The target was a 4Fe-4S Mo/W bis-MGD-type domain-containing protein from Eubacteriales, possibly just one domain of it: MVRSMKRELTCIVCPMGCDLTAEIENGQVVSVTGNTCPRGAKYAEQECVHPERVLTTTAVTEDGGVLPVRTDSTVPREKLFDCMAEVNRQKVRLPITVGTVIIEHIAGTEANLIAAKNMERGK

The starting design was a minibinder of 71 residues: SDYKEVLKEMDLEKFSKEELEELIDLLEAIAEAPFGAPNEDIFIAGDIYTFKNKEMAEKVLKEAKKALEAS

Folding the sequences together gives this model.
Amino acid sequence: MVRSMKRELTCIVCPMGCDLTAEIENGQVVSVTGNTCPRGAKYAEQECVHPERVLTTTAVTEDGGVLPVRTDSTVPREKLFDCMAEVNRQKVRLPITVGTVIIEHIAGTEANLIAAKNMERGK
Amino acid sequence: SDYKEVLKEMDLEKFSKEELEELIDLLEAIAEAPFGAPNEDIFIAGDIYTFKNKEMAEKVLKEAKKALEAS
């Protein structure tokens, strides 16, 4: 018996914002419903197989505090823990302003890790 | 509403005081960001949570602050 999974998505390809349902078997999208155009089906296939997201997390600062950080573009979700390993090795120098690049090409991606918040030294 | 589903998944009672403080910092960063995209992933306490927009982050932020006060 073949097991299937269903995932619901909102299509972002066009202004319609279709509510999509993707049927997934063995890690592959086998059908998509709810789309009004072929681009919606393609979007669902890419999102279900190789999703990409902006990563937002915390990094340790040189004084032992925590700084919110984020990627400046999307990263493959499968690389999330590789990204976290690089983040967890950081000791971020203060002061820092939002947008400052902390890691270039995190986890070998095209994305950079940047400060998500301004932070002053603790004195 | 979307934030209630995330709250069920997070189960804030399992978060330590330190983890709640980190969550609050992250949610404030999302809520205050001059730029943001739909479907941001937060990595905290060893898990990933997706936030659809700033409004969702603001609502979860209120609940996280309540949980911190109770901890």

The site centred on a target strand running from V54 to T58. Around it lay the target's basic residues R53, R70, R77 and K117, the nonpolar V66 and P68, and a helical patch made of L80, F81 and M84. The binder laid its first strand alongside the target strand, pairing backbone to backbone through its own D41 and F43. Its second helix brought E22, L26, E28 and I30 against the target, and its F35, in a loop, and I48, in the second strand, added further packing.

All structures and binding outcomes here were computed, and none was measured. Each variant was made from the best design so far, called the baseline, and compared with it. Edits always refer to binder residues.

The D41Q variant was predicted to bind the target less strongly than the baseline. In the binder's first strand, D41 had rested against target R53, formed salt bridges with R53 and R77, and made backbone hydrogen bonds with V54 and T56. Glutamine is longer and uncharged, so it could not preserve the salt bridges, which was a likely cause of the loss. The variant could not be placed on the target with confidence, leaving its new contacts unknown, and it was set aside.

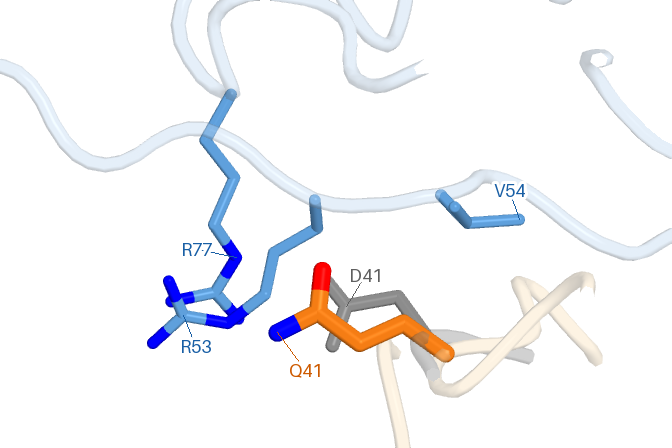
D41Q overlaid on the earlier design's pose, with the old side chain in gray, the new one in orange, and target R53, V54 and R77 in blue. In every panel, a dashed line is a polar contact in that particular model; the discussion ignores those that don't recur across predictions.

Predicted affinity after D41N stood below that of the baseline. This was a cleaner test of charge, because asparagine has nearly the size and shape of aspartate but ends in a neutral amide. Again no reliable pose emerged. The result suggested that target R53 and R77 called for a negative charge, and that a polar group of similar shape was not enough. D41 stayed.

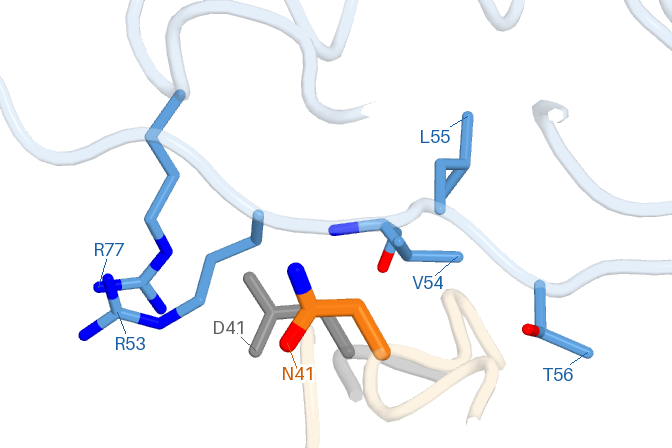
D41N overlaid on the earlier design's pose, beside target R53, V54 to T56, and R77.

When the binder was edited by I42Q and I48V together, it was expected to bind less strongly. Binder I42, in the first strand, had only grazed target T56, while I48 had leaned on target L80. The variant's placement was uncertain. A shorter valine may have reached L80 less well, or a polar glutamine may have unsettled the first strand, but the effects could not be separated. Neither edit was kept.

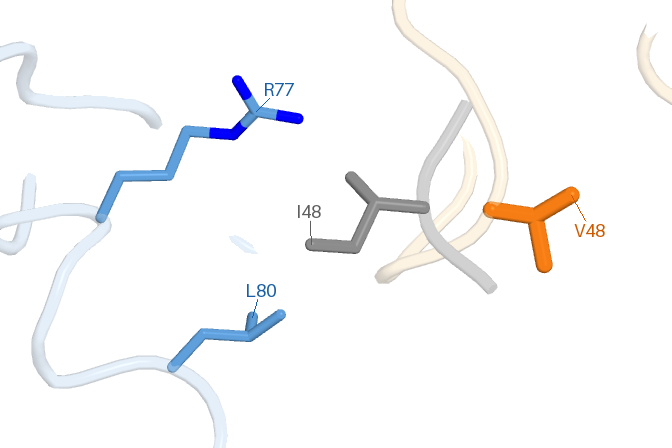
I48V superimposed on the earlier design's pose, near target R77 and L80.

For predicted binding to the target, N39K was highly beneficial. The asparagine, in the loop just before the binder's first strand, had made only glancing contact with target R53. The lysine lay against target I12 and R53, formed a salt bridge with E47, and made a backbone hydrogen bond with V54. Its neighbours adjusted too: binder P38 met target V54, and binder F35 left target R70 and gained contact with C14 and P15.

A long, positive side chain could reach an acidic residue on this otherwise basic site, and the new backbone bond appeared to extend the strand pairing. These gains presumably outweighed the lysine's closeness to the like charge of R53. The N39K variant became the baseline.

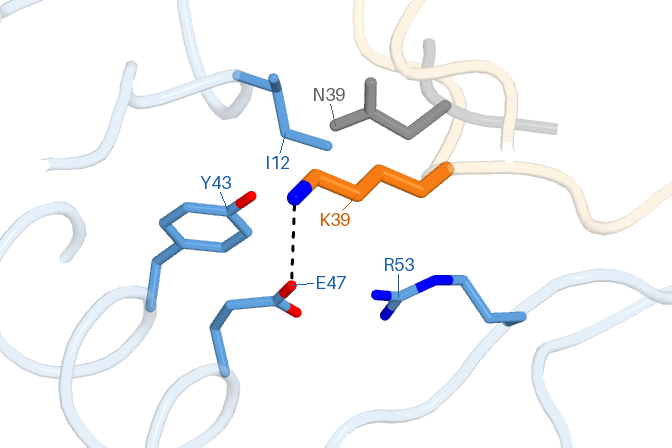
N39K with target I12, Y43, E47 and R53.

The computed effect of L26H on binding was strongly unfavorable. From the second helix, L26 had covered target T56, T57, T58 and P68. Histidine still met the threonines but no longer reached P68. Binder D25 also lost P68, and binder F35 lost target C14 and P15. A flat, polar ring probably fitted the threonine methyl groups and the proline less well than leucine had. The baseline was unchanged.

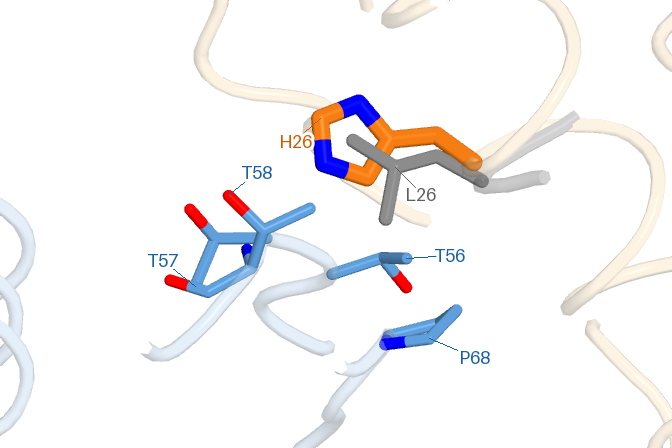
L26H against target T56, T57, T58 and P68.

Introducing F43D into the binder sharply lowered its predicted affinity. F43, in the first strand, had made backbone hydrogen bonds to target T56 and T57 while its ring nestled against F81 and M84. No dependable pose was found for the variant. Aspartate would have removed the aromatic surface and put a charge beside a hydrophobic patch, and it is also a poor strand former. The edit was dropped.

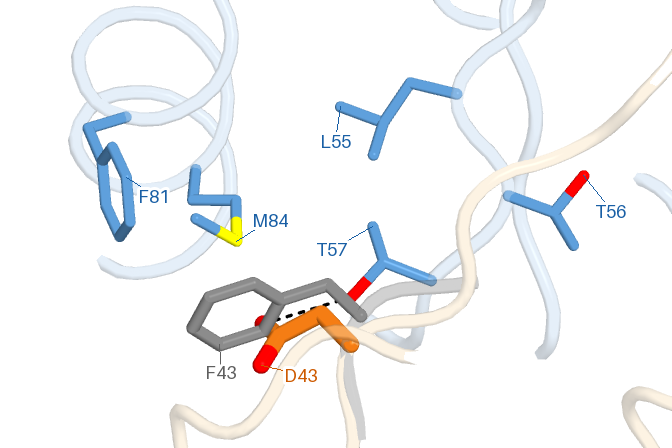
F43D with target L55, T56, T57, F81 and M84.

The variant carrying F35R and E40D was predicted to bind far more strongly than the baseline. Binder F35 had touched target C14 and P15, whereas the arginine found no lasting partner. In the first strand, D40 did what E40 had done in the baseline: it sat against target V54, hydrogen bonded to T56 and formed a salt bridge with R70. Elsewhere, binder D25 gained contact with target K117, and binder I42 settled onto target T56.

These contacts did not readily explain so large a gain. The shorter acid may have held the same partners with less flexibility, or arginine may have suited an exposed loop, but neither edit was tested alone. Both joined N39K in the new baseline.

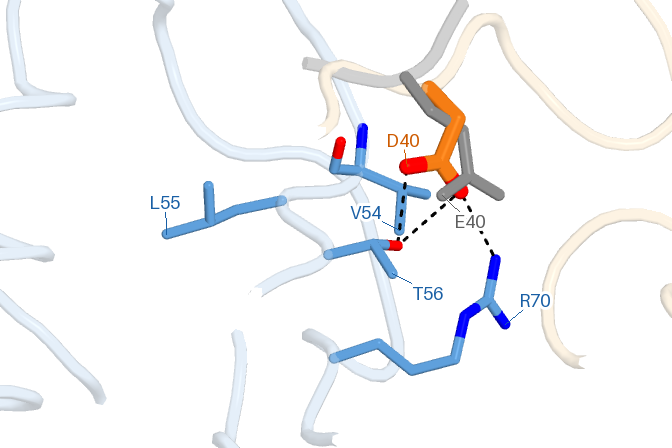
E40D with target V54, L55, T56 and R70.

Modelled affinity after D11E and E22I stood far below that of the baseline. Binder position 11, in a loop, had no stable contact with the target before or after. In the second helix, E22 had lain against target T58 and V66, and isoleucine retained only V66. Binder I30 gained contact with target T56, while binder K39 lost its packing against target E47. The position 22 edit was the more obvious suspect, though an effect of D11E on the binder's fold could not be excluded. Both were discarded.

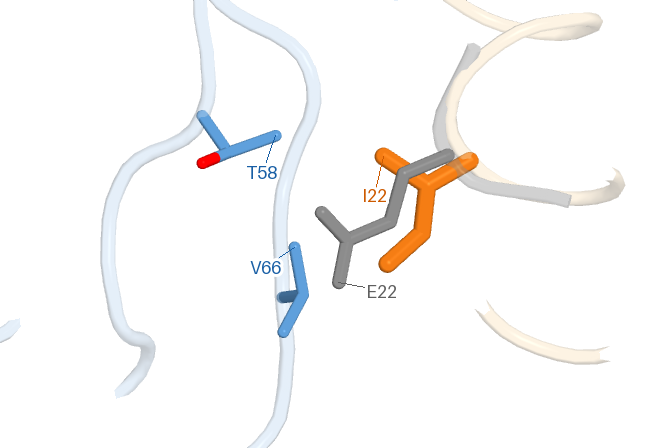
E22I beside target T58 and V66.

With the edit G36E, the binder was expected to hold the target less strongly. Neither glycine nor glutamate at this loop position engaged the target steadily, so the effect seemed indirect. Binder A37 gained contact with target V54, but binder K39 lost its packing and salt bridge with target E47, and binder D25 no longer rested on target K117. Glycine permits backbone angles that other residues resist, and replacing it may have reshaped the loop that presented K39. G36 was retained.

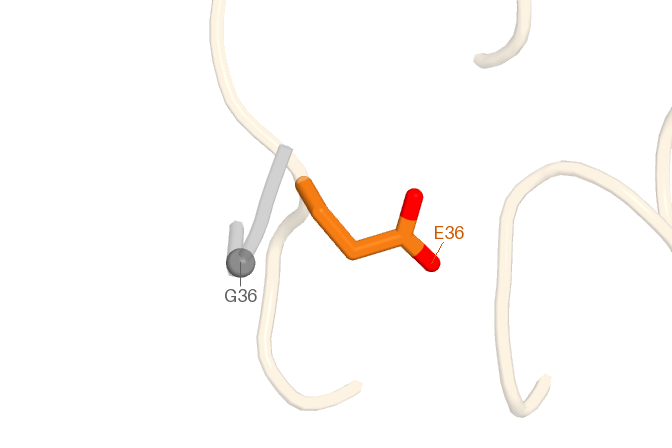
G36E, with no target residue near enough to be drawn.

For predicted binding, T50W was severely detrimental. T50, in the binder's second strand, had sat against target R53, the same arginine contacted by binder K39 and D41. The variant had no trustworthy pose, but a plausible reading was that the large indole ring crowded this cluster of charged residues. The baseline kept its threonine.

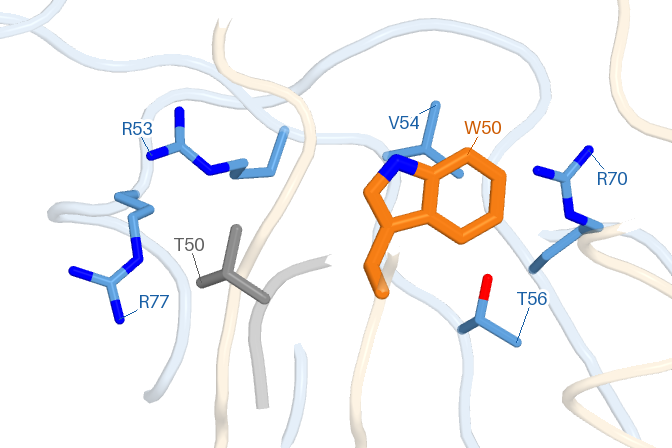
T50W laid over the earlier design's pose, with target R53, V54, T56, R70 and R77.

The modelled effect of I30S on binding was unfavorable. In the baseline, this residue of the second helix had only brushed target T56, and serine made no persistent contact. Changes appeared farther away: binder D25 lost its packing on target K117, binder D40 lost its salt bridge with target R70, and binder K39 lost its packing on target E47 and came near the like charge of target R7. Isoleucine may therefore have helped hold the binder's helix and strand in position. The edit was not carried forward.

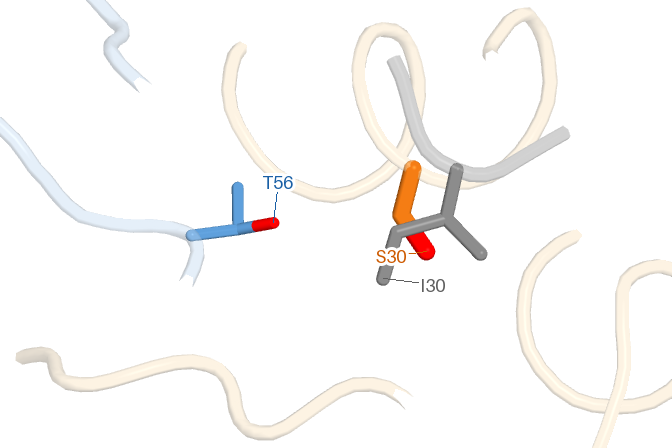
I30S near target T56.

Introducing L26T greatly lowered the binder's computed affinity. Threonine touched target T56 and T57 but fell short of T58 and P68, which leucine had also covered. Binder I30 gained contact with T56 and binder D40 bonded to its backbone, while binder I42 came away from T56 and binder D25 lost its packing on target K117. Both histidine and threonine had thus given up P68, suggesting that this position needed leucine's nonpolar reach. L26 stayed.

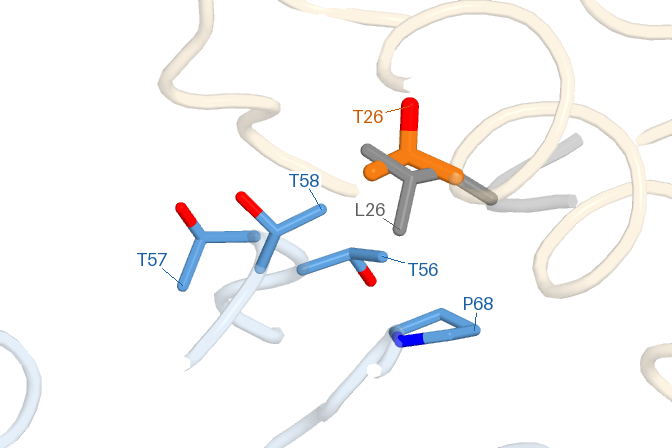
L26T against target T56, T57, T58 and P68.

The D40R variant was predicted to bind much less strongly than the baseline. D40 had contacted target V54, hydrogen bonded to T56 and paired with R70. Arginine reversed the charge and added length, so repulsion from R70 and crowding were both likely, although the complex was too uncertain to show either. The variant was set aside.

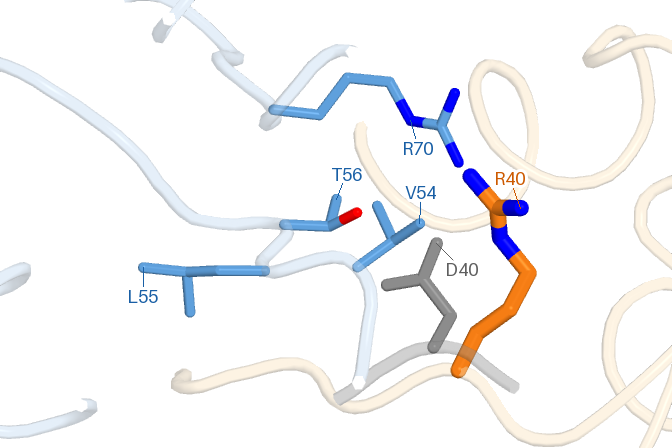
D40R superimposed on the earlier design's pose, with target V54, L55, T56 and R70.

Expected affinity after D41W stood far below that of the baseline. Tryptophan could not replace the aspartate's salt bridges with target R53 and R77, and its bulk may also have hindered the backbone pairing with V54 and T56. As with the other neutral residues tried here, no convincing pose was obtained, and D41 remained.

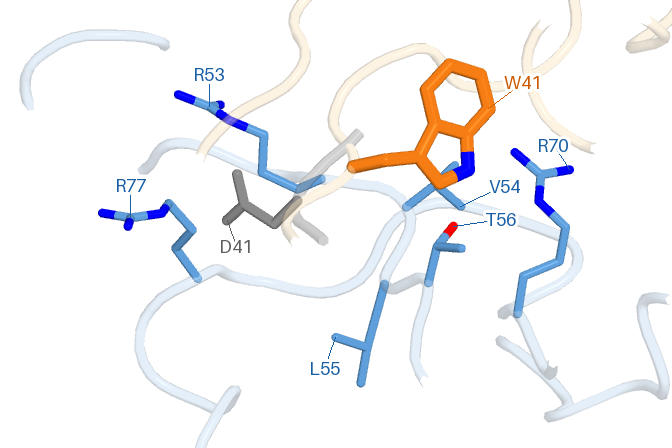
D41W overlaid on the earlier design's pose, among target R53, V54 to T56, R70 and R77.

Once edited by I42E and T50Y, the binder was predicted to bind far more weakly. Binder I42 had been lying against target T56, and binder T50 against target R53. The new contacts could not be established. Tyrosine echoed the earlier tryptophan in putting a large ring at position 50, while glutamate replaced a nonpolar, strand-favoring residue with a charged one. Either could have done the damage, and neither was kept.

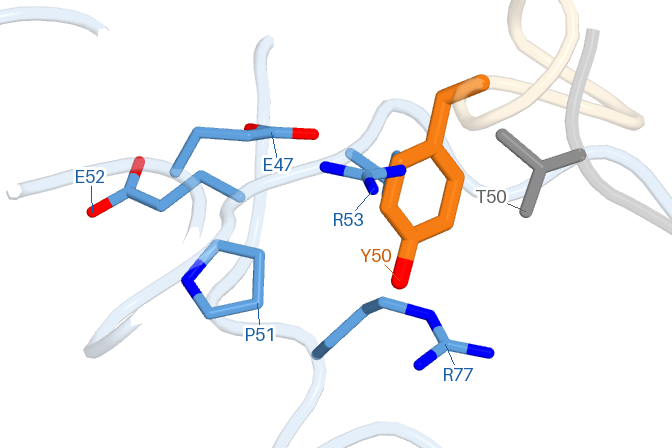
T50Y laid over the earlier design's pose, with target E47, P51, E52, R53 and R77.

For computed binding, the combination of D40Q and D41N was strongly detrimental. In the baseline, binder D40 had paired with target R70, and binder D41 with target R53 and R77. The amides could still offer hydrogen bonds but carried no charge, and the variant could not be positioned reliably. D41N had already lowered predicted affinity alone in the starting design, so the share due to D40Q was unknown. The baseline stood.

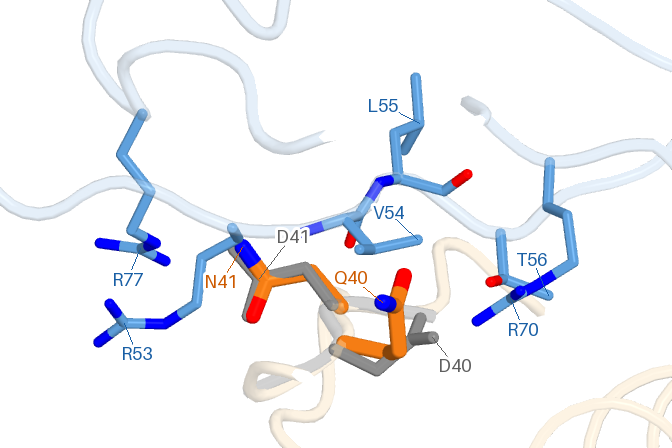
D40Q and D41N overlaid on the earlier design's pose, with target R53, V54 to T56, R70 and R77.

The best design overall carried F35R, N39K and E40D, and was predicted to bind far more strongly than the start, with a confidently modelled interface. Its sequence was: SDYKEVLKEMDLEKFSKEELEELIDLLEAIAEAPRGAPKDDIFIAGDIYTFKNKEMAEKVLKEAKKALEAS

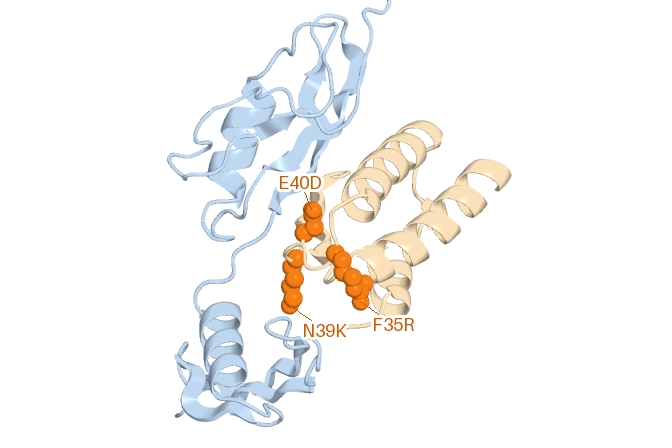
The whole final complex, with the target in pale blue, the binder in pale orange, and the side chains changed by F35R, N39K and E40D as orange spheres.

Taken together, the predictions favored a binder that paired its backbone with the target strand at V54 and T56, through binder positions 39, 41 and 43, and matched the charges around it. That meant lysine at 39 to reach target E47, an acid at 40 facing target R70, and aspartate at 41 for target R53 and R77. Aspartate at 40 was preferred to glutamate when accompanied by arginine at 35. Nonpolar packing completed the interface, with leucine at 26 spanning target T56, T57, T58 and P68, and phenylalanine at 43 against target M84. Binder E22, I42 and I48 also made contact and seemed worth keeping, although they were changed only in paired edits.

The predictions disfavored neutral residues at 41, a positive charge at 40, polar replacements at 26 or 43, and large aromatic rings at 50. They also favored keeping the binder's G36 and I30, which had little or no contact with the target but appeared to support the residues that engaged it.